The target is a single-chain AlpA family transcriptional regulator from unclassified Acidovorax, a sequence that may be one domain of the full protein: MIDSTQHTLPQYNDSSLLRASDIFSTPRRRGVLPIGKTTFYRWVDKGLVPKGKKISGTPLWPYAVIRQLAEHLPQ
The binder is a nanobody, and the working design at the outset is: QVQLQESGGGLVEAGGSLRLSCLGSGLAFRIFDVGWFRQAPGKEREFVASIDPYGDTTNYADSVKGRFTISRDNAKNTVYLQMSSLKPEDTAVYYCAGISLRRRTVWGQGTQVTVSS

Co-folded model of the target and the binder:
């Protein structure tokens, strides 16, 4: 995971649909946002992140939405 | 890129009320700390009020406590400053500022508030 963290994210396009686990980060797995699971869900609950759209029961977020937030968070 | 636009300034009589709005561009505005600052002619810009992204923590300068209220509506991407019991000393250009978790500050262009006696 050393150095590979910067290169392990999938190549998403703006129409890619992400699960929450693709978005938040853990100590062992880098997500699109440098925030943990608890913070991500708090942001959704407080409206800082829009609700995910459920597709077959799974909430999903467009990459374009998540990328806007990533641009203003510590790398 | 986040940009800020203030509105709601104007001329008001002492004792009156006015509501300023700070409209942020882009979703990322919702995760900024946001503050109001003011600058009277010939004076340094001074802090007025601030609010965290959650709306849980607000701060006020002593000179405005009890008269001004900061709030935010994330659905409208807007932070408000409700000003009551206005005094001629409140006359200034009011600026909105947003501070990201990267500690970068963005400023609006300001809106003039003039309180006549």
């Amino acid at each position: 995971m050393i150095d590979s963290t910067q290169h392990t994210l999938p190549q998403y396009n703006d129409s890619s649909l992400l699960r929450a686990s693709d978005i938040f980060s853990t100590p062992r797995r880098r997500g699109v946002l440098p925030i943990g699971k608890t913070t991500f869900y708090r942001w959704v609950d407080k409206g800082l992140v829009p609700k995910g759209k459920k597709i077959s029961g799974t909430p999903l977020w467009p990459y374009a939405v998540i990328r806007q937030l990533a641009e203003h968070l510590p790398q | 890129q986040v940009q800020l636009q203030e509105s709601g300034g104007g001329l008001v009589e002492a004792g009156g009320s006015l509501r300023l709005s700070c409209l942020g561009s882009g979703l990322a505005f919702r995760i900024f700390d946001v503050g109001w600052f003011r600058q009277a002619p010939g004076k340094e810009r001074e802090f007025v009020a601030s609010i965290d992204p959650y709306g849980d923590t607000t701060n006020y300068a002593d000179s405005v406590k009890g008269r001004f209220t900061i709030s935010r509506d994330n659905a409208k991407n807007t932070v408000y400053l409700q000003m009551s019991s206005l005094k001629p000393e409140d006359t200034a250009v009011y600026y909105c500022a947003g501070i990201s978790l990267r500690r970068r500050t963005v400023w609006g262009q300001g809106t003039q508030v003039t309180v006549s006696s």
Every structure and every binding outcome described here is computed; nothing has been measured. Residues are numbered sequentially along each chain, so nanobody numbers may differ from the usual antibody schemes.

The first mutant carries P53->A + Y54->G, both in CDR2, the second binding loop. It is predicted to bind worse than the working design, which stays unchanged. In the working design, Y54 lies against the target's R42, W43, K46 and L48 and hydrogen-bonds to W43, while P53 only grazes L48. No reliable placement is predicted for the mutant, so its new contacts can't be read. Glycine has no side chain to fill the tyrosine's place, which probably matters, but the pair can't be split into separate effects.

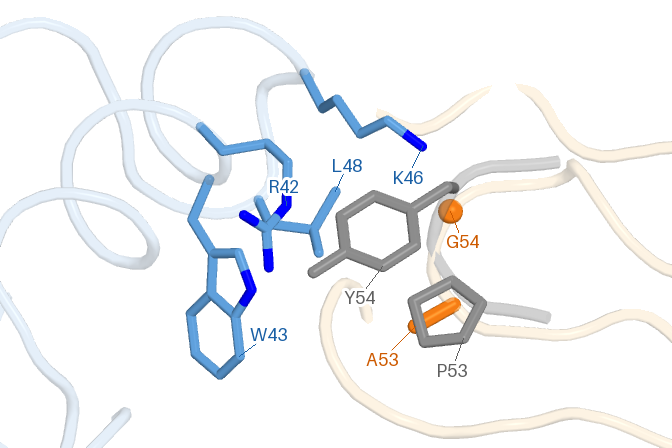
Y54->G + P53->A beside the target's R42, W43, K46 and L48, with the old side chains in gray, the new ones in orange and the target's residues in blue. These views use one predicted model apiece and draw its polar contacts as dashes; the text counts only contacts that most of the models share.

Next comes Y54->D alone. This mutant scores far below the working design in predicted binding, and the replacement is dropped. The tyrosine it removes offers an aromatic ring to W43 and L48 as well as a hydrogen bond to W43. The mutant has no dependable predicted pose. A likely reason is that aspartate is too small and too charged to replace a ring beside tryptophan and leucine, even with the target's basic R42 and K46 close by.

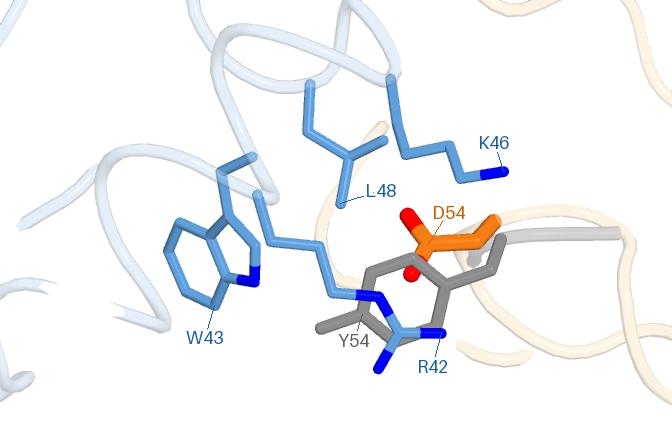
Y54->D laid onto the earlier design's pose, near the target's R42, W43, K46 and L48.

I31->W changes a CDR1 residue. The mutant is expected to be a much weaker binder, so I31 stays. This isoleucine sits among four of the target's residues, W43, L48, L69 and L73, in a greasy setting that suits its branched side chain. Tryptophan is also hydrophobic but much larger, and the model finds no trustworthy pose for it. Lack of room is the plausible inference, though without a pose it can't be checked.

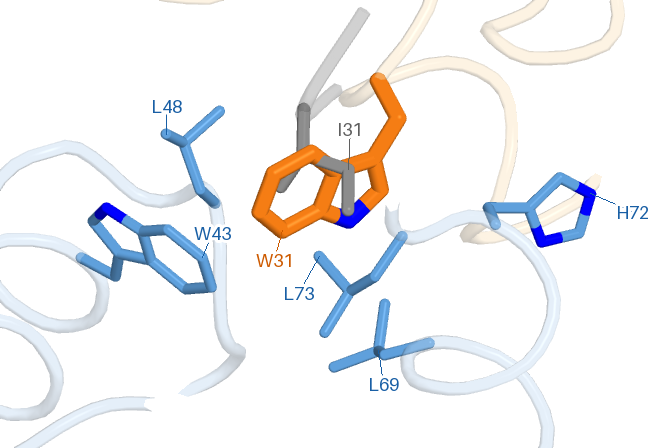
I31->W with the target's W43, L48, L69, H72 and L73.

The next mutant carries R30->L, also in CDR1. Its predicted affinity is far lower, and the working design stands. R30 does two jobs here: its side chain hydrogen-bonds to the backbone of the target's G47 and also rests against L48. Leucine could still suit L48, but it can't form a side-chain hydrogen bond, and that loss may be what hurts. The mutant's own contacts remain unknown, since its pose is not predicted with confidence.

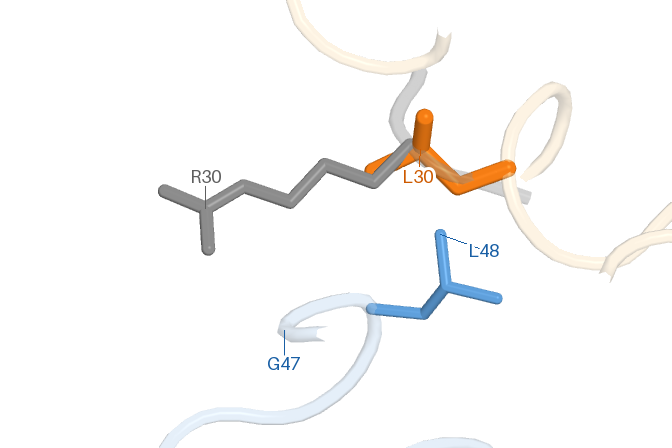
R30->L next to the target's G47 and L48.

Y54->F + R102->Y pairs a CDR2 replacement with one in CDR3, the third binding loop. The mutant is predicted to bind far worse, and neither change is kept. Phenylalanine keeps the ring of Y54 but drops the hydroxyl, and with it any side-chain hydrogen bond to W43. R102 starts with a side-chain hydrogen bond to the backbone of the target's E71 and lies along H72, L73 and P74. With two changes and no reliable pose, the damage can't be assigned to either one.

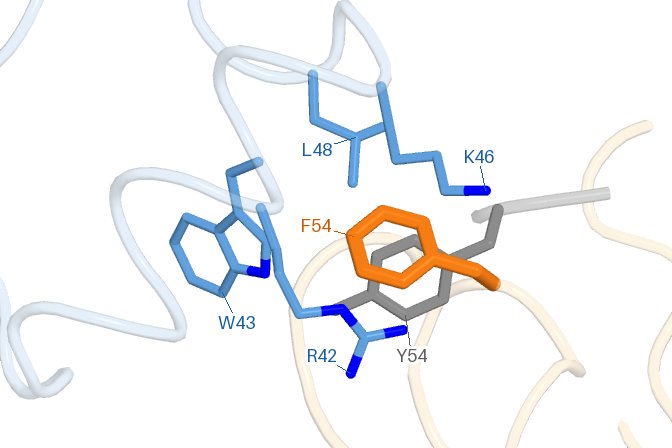
Y54->F and the target's R42, W43, K46 and L48.

A28->K puts a long, positively charged side chain in CDR1. The mutant scores far below the working design in predicted binding, so the alanine remains. A28 is a small residue resting against the target's H72. Lysine brings both bulk and charge to that spot, and either could plausibly disturb the fit. No pose for the mutant is firm enough to tell them apart.

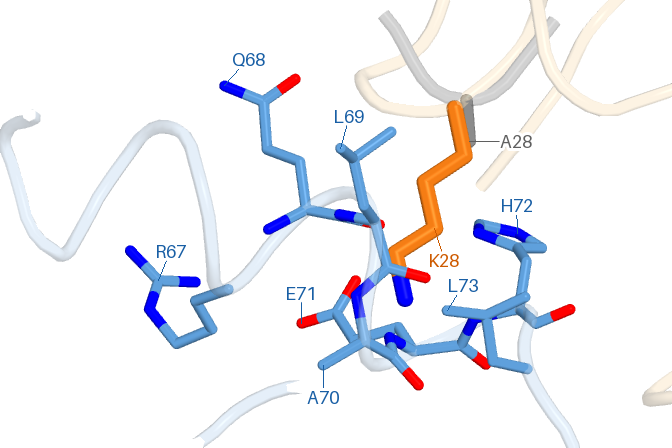
A28->K laid onto the earlier design's pose, with the target's R67, Q68, L69, A70, E71, H72 and L73.

Y54->F + R102->F again changes CDR2 and CDR3 together. Predicted affinity is far lower, and the working design keeps both original residues. Y54 gives up its hydroxyl once more, while R102 now loses its charge and all of its hydrogen-bonding ability. Losing polar contacts at W43 and at the backbone of E71 is a reasonable suspicion. Still, the pose is unreliable and the two effects remain tangled.

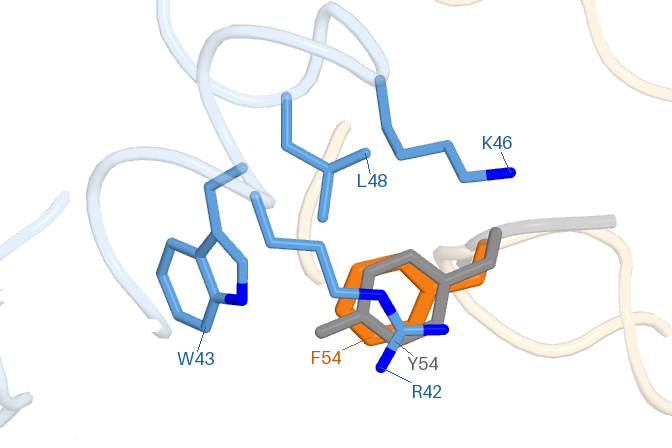
Y54->F beside the target's R42, W43, K46 and L48.

F32->P replaces an aromatic CDR1 residue with a rigid, compact one. The mutant is expected to be a far weaker binder, and F32 is retained. The phenylalanine's one listed partner is the target's H72, another ring. Proline has no aromatic ring to offer there, which may explain part of the drop. The mutant's pose is too uncertain to show what becomes of the contact.

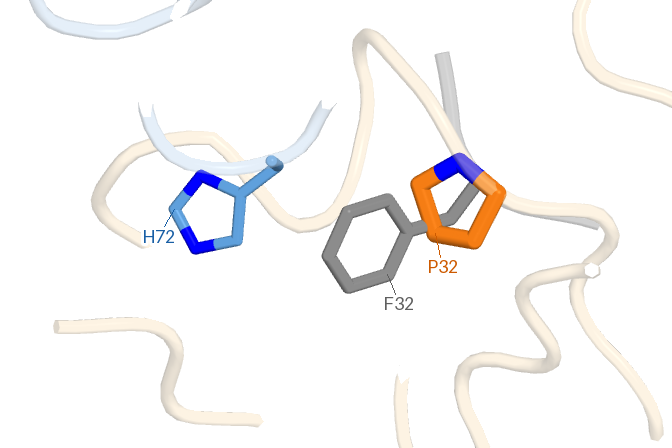
F32->P laid onto the earlier design's pose, near the target's H72.

L27->P + S100->D joins a CDR1 replacement to one in CDR3. This mutant is predicted to bind far better, and both changes enter the working design. L27 had touched P50 and L69 and hydrogen-bonded through its backbone to Q68; P27 instead sits against V65 and Q68. S100 had only brushed H72, whereas D100 lies against it and hydrogen-bonds to it. Elsewhere, A28 gains L69, P53 settles on L48, and L101 forms a backbone-to-backbone hydrogen bond with H72. There are losses too: R30's hydrogen bond to G47 and a salt bridge between the nanobody's D56 and the target's R42. An acidic side chain plausibly suits a histidine, but the gain belongs to the pair, since neither change is tested alone.

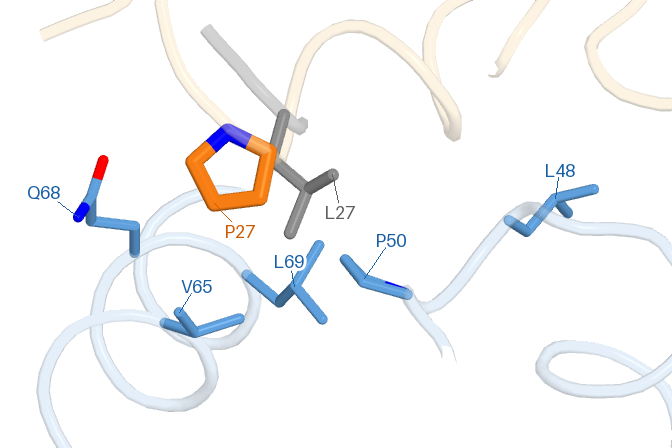
L27->P with the target's L48, P50, V65, Q68 and L69.

R104->L is a CDR3 replacement. The mutant scores below the working design in predicted binding, so the arginine stays. In the working design, R104 hydrogen-bonds through its side chain to the backbone of the target's E71 and also to H72. L104 makes no lasting contact with the target. The simplest inference is that leucine, with no polar group on its side chain, can't replace those bonds.

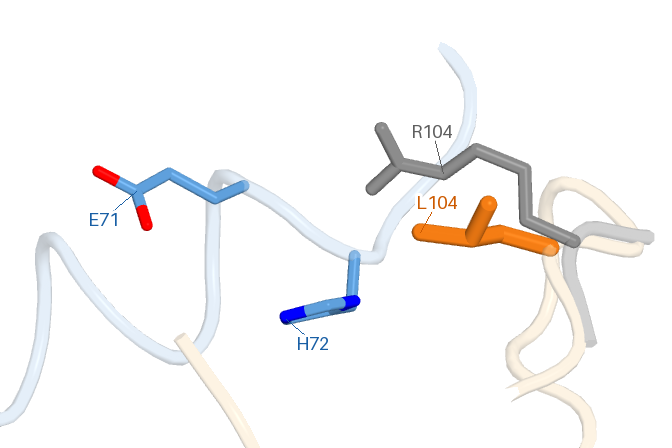
R104->L near the target's E71 and H72.

G26->V + A28->D places two replacements close together in CDR1. Predicted affinity is far lower, and the working design carries on without them. G26 merely skims the target's Q68, while A28 now rests on both L69 and H72. Both new side chains are larger than the old ones, and aspartate adds a charge next to L69. Crowding is a fair guess, but there is no confident pose to support it, and the two changes can't be separated.

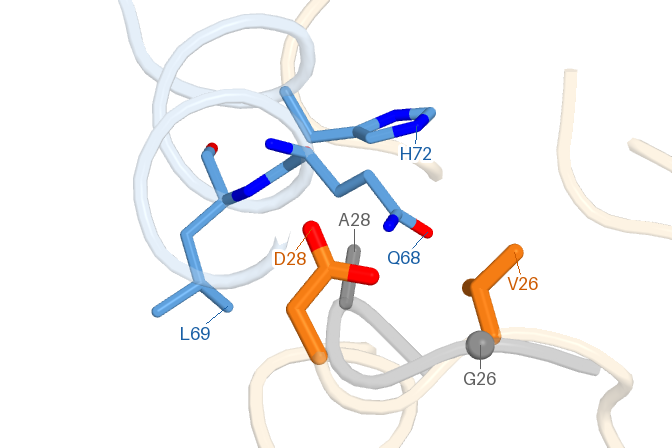
A28->D + G26->V laid onto the earlier design's pose, with the target's Q68, L69 and H72.

A28->S is a much gentler change at the same CDR1 position. Even so, the mutant is predicted to bind far worse, and A28 is kept. The serine side chain gains hydrogen bonds to the backbone of the target's Q68 and L69 and stays against H72, but it gives up the alanine's packing on L69. Around it, R30 picks up P50, while V2 loses H72 and L101 loses W43. Perhaps the new polar bonds don't repay the lost hydrophobic contacts, though so large a drop is not fully explained.

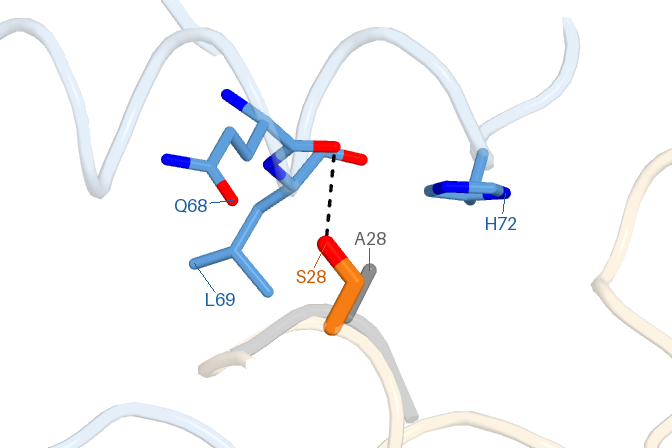
A28->S and the target's Q68, L69 and H72.

L101->M swaps one hydrophobic CDR3 side chain for another. This mutant is predicted to bind better, and M101 joins the working design. The replacement itself keeps the old contacts: packing against the target's W43 and L73, and the backbone-to-backbone hydrogen bond with H72. The one listed gain is at a distance, where R30 now also reaches P50. Methionine's more flexible side chain may settle more easily here, but the contacts show no clear cause.

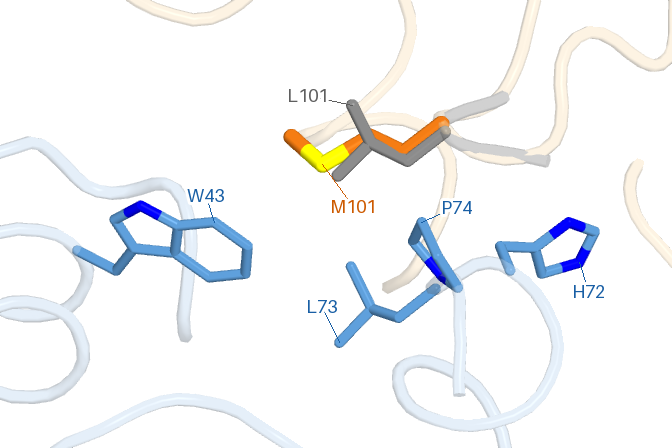
L101->M with the target's W43, H72, L73 and P74.

F32->M tests a flexible, non-aromatic side chain in CDR1. The mutant is expected to be a far weaker binder, and the phenylalanine stays. Where F32 lies firmly against the target's H72, M32 only skims it, and the neighboring A28 loses its contact with L69. Losing the aromatic ring is the likely common thread with proline at this position.

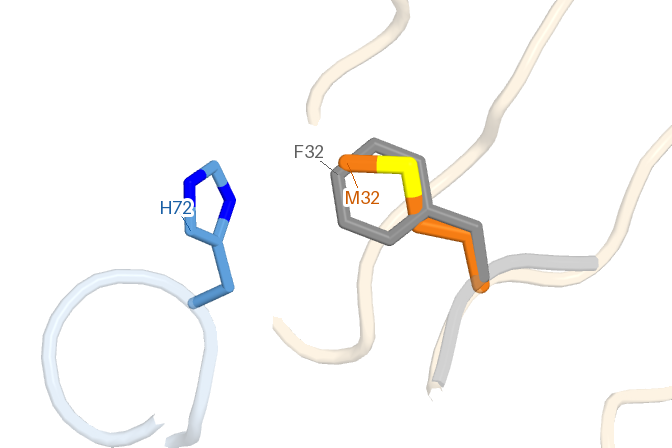
F32->M beside the target's H72.

P53->N changes a CDR2 residue that rests on the target's L48. The mutant scores far below the working design in predicted binding, so P53 remains. N53 still touches L48, and no other contact is listed as gained or lost. A polar amide may suit leucine less well than proline does, but the contacts alone don't account for so large a drop.

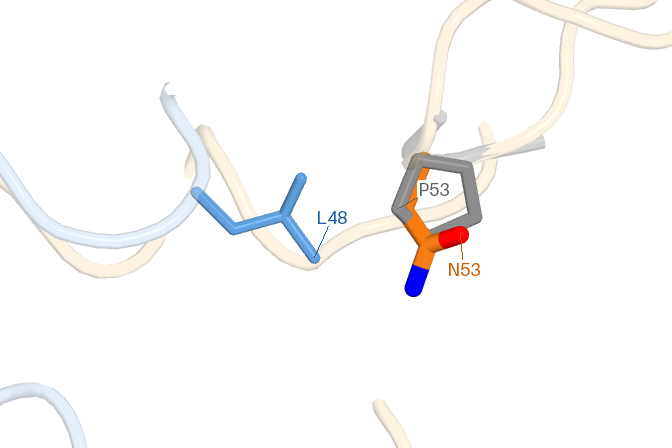
P53->N next to the target's L48.

R102->Y now appears in CDR3 on its own. Predicted affinity is far lower, and the working design keeps its arginine. Y102 still lies along the target's H72, L73 and P74, so the packing survives. What changes is the side-chain hydrogen bond, which moves from the backbone of E71 to that of L73. Tyrosine also lacks arginine's positive charge, so the loss probably reflects the arginine's polar role rather than its bulk.

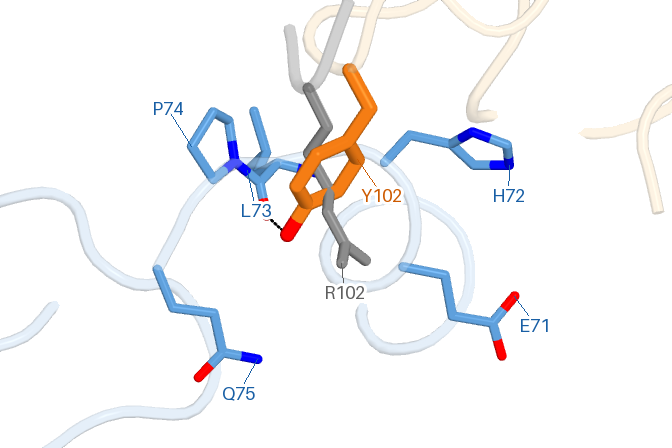
R102->Y with the target's E71, H72, L73, P74 and Q75.

R30->K + Y54->W combines two conservative replacements, one in CDR1 and one in CDR2. The mutant is predicted to bind worse, and the working design is unchanged. K30 keeps L48 but loses P50. W54 still covers R42, W43, K46 and L48, yet the hydrogen bond to W43 is gone. The nanobody's framework residue N74 also loses its contact with the target's G47. These lost contacts fit the outcome, though they don't show which replacement costs more.

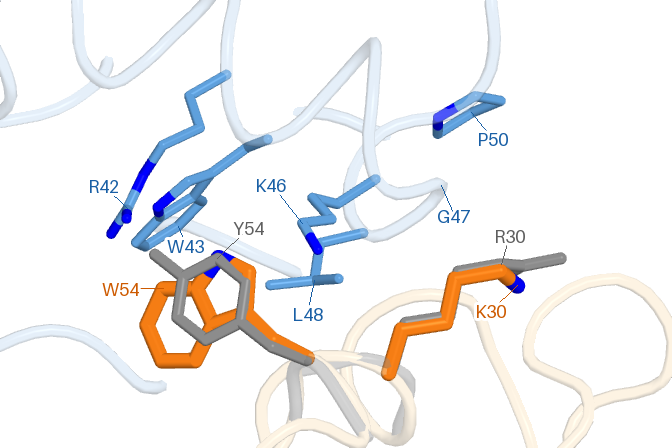
Y54->W + R30->K around the target's R42, W43, K46, G47, L48 and P50.

G26->P + R102->A pairs a CDR1 change with one in CDR3. This mutant is expected to be a far weaker binder, and neither replacement is carried forward. G26 has only a glancing contact with Q68, but R102 holds the backbone of E71 and packs along H72, L73 and P74. Alanine is too short to do either job, a probable part of the loss. Proline's share stays unknown, as no reliable pose is predicted.

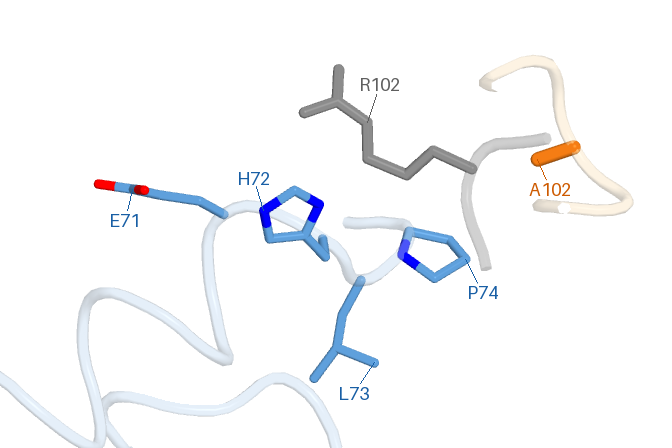
R102->A laid onto the earlier design's pose, near the target's E71, H72, L73 and P74.

I99->R brings a positive charge into CDR3. The mutant scores above the working design in predicted binding, and R99 is adopted. Neither the isoleucine nor the arginine makes a steady contact with the target, and no other contact is listed as changing. The interface therefore offers no explanation for the gain.

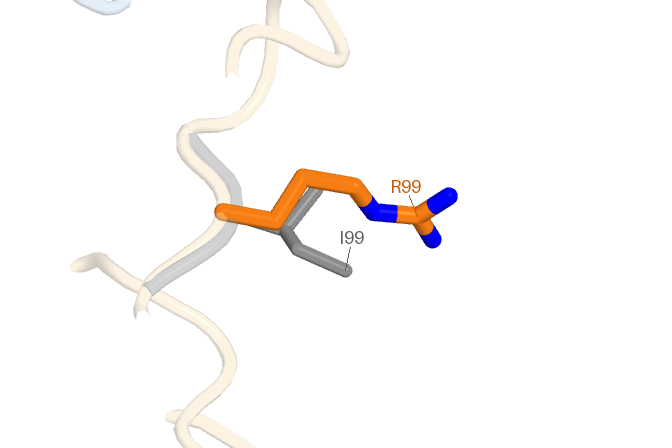
I99->R, with no target residue close enough to be drawn.

This last mutant is the best design overall, predicted to bind far better than the starting nanobody. It carries L27->P, S100->D, L101->M and I99->R: QVQLQESGGGLVEAGGSLRLSCLGSGPAFRIFDVGWFRQAPGKEREFVASIDPYGDTTNYADSVKGRFTISRDNAKNTVYLQMSSLKPEDTAVYYCAGRDMRRRTVWGQGTQVTVSS

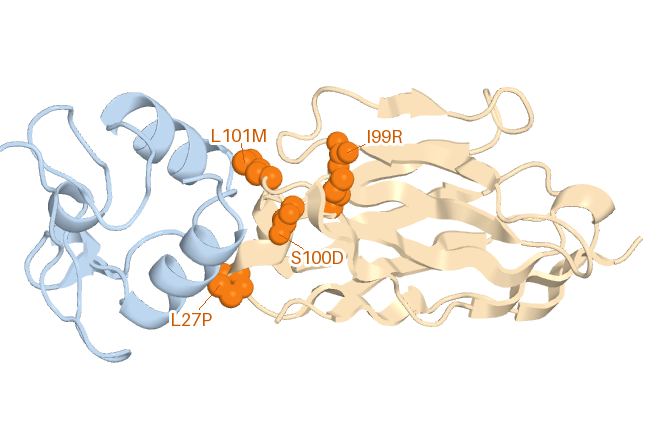
The whole final complex, with the target in pale blue, the binder in pale orange and the side chains that differ from the start as orange spheres.

Taken together, the predictions favor a binder that covers the target's W43 and L48 with a tyrosine. At position 54, glycine, aspartate, phenylalanine and tryptophan all fare worse, although only aspartate is tested alone. The ring and its hydrogen bond to W43 both seem worth keeping. Beside it, P53 suits L48 better than asparagine does.

In CDR1, the predictions favor a small, nonpolar residue at 28, against L69 and H72: even serine costs a lot. They favor an aromatic residue at 32, facing H72, and isoleucine rather than bulky tryptophan at 31, in the pocket formed by W43, L48, L69 and L73. Arginine is the better choice at 30. Leucine does much worse there, while lysine is tested only alongside another change.

Around E71 and H72, CDR3 needs polar side chains. Arginine at 102 and 104 reaches the backbone of E71, and no replacement tried at either position helps. Aspartate at 100 adds a hydrogen bond to H72, but its benefit is known only together with proline at 27. Methionine is favored over leucine at 101, beside W43 and L73. Arginine at 99 is favored too, for reasons the contacts don't reveal.

What the predictions advise against is bulk or charge at 28, loss of the ring at 32 or 54, and trading the arginines at 102 and 104 for side chains that can't hold E71. Changes at G26 also accompany large losses, but always with a second replacement, so that warning remains tentative.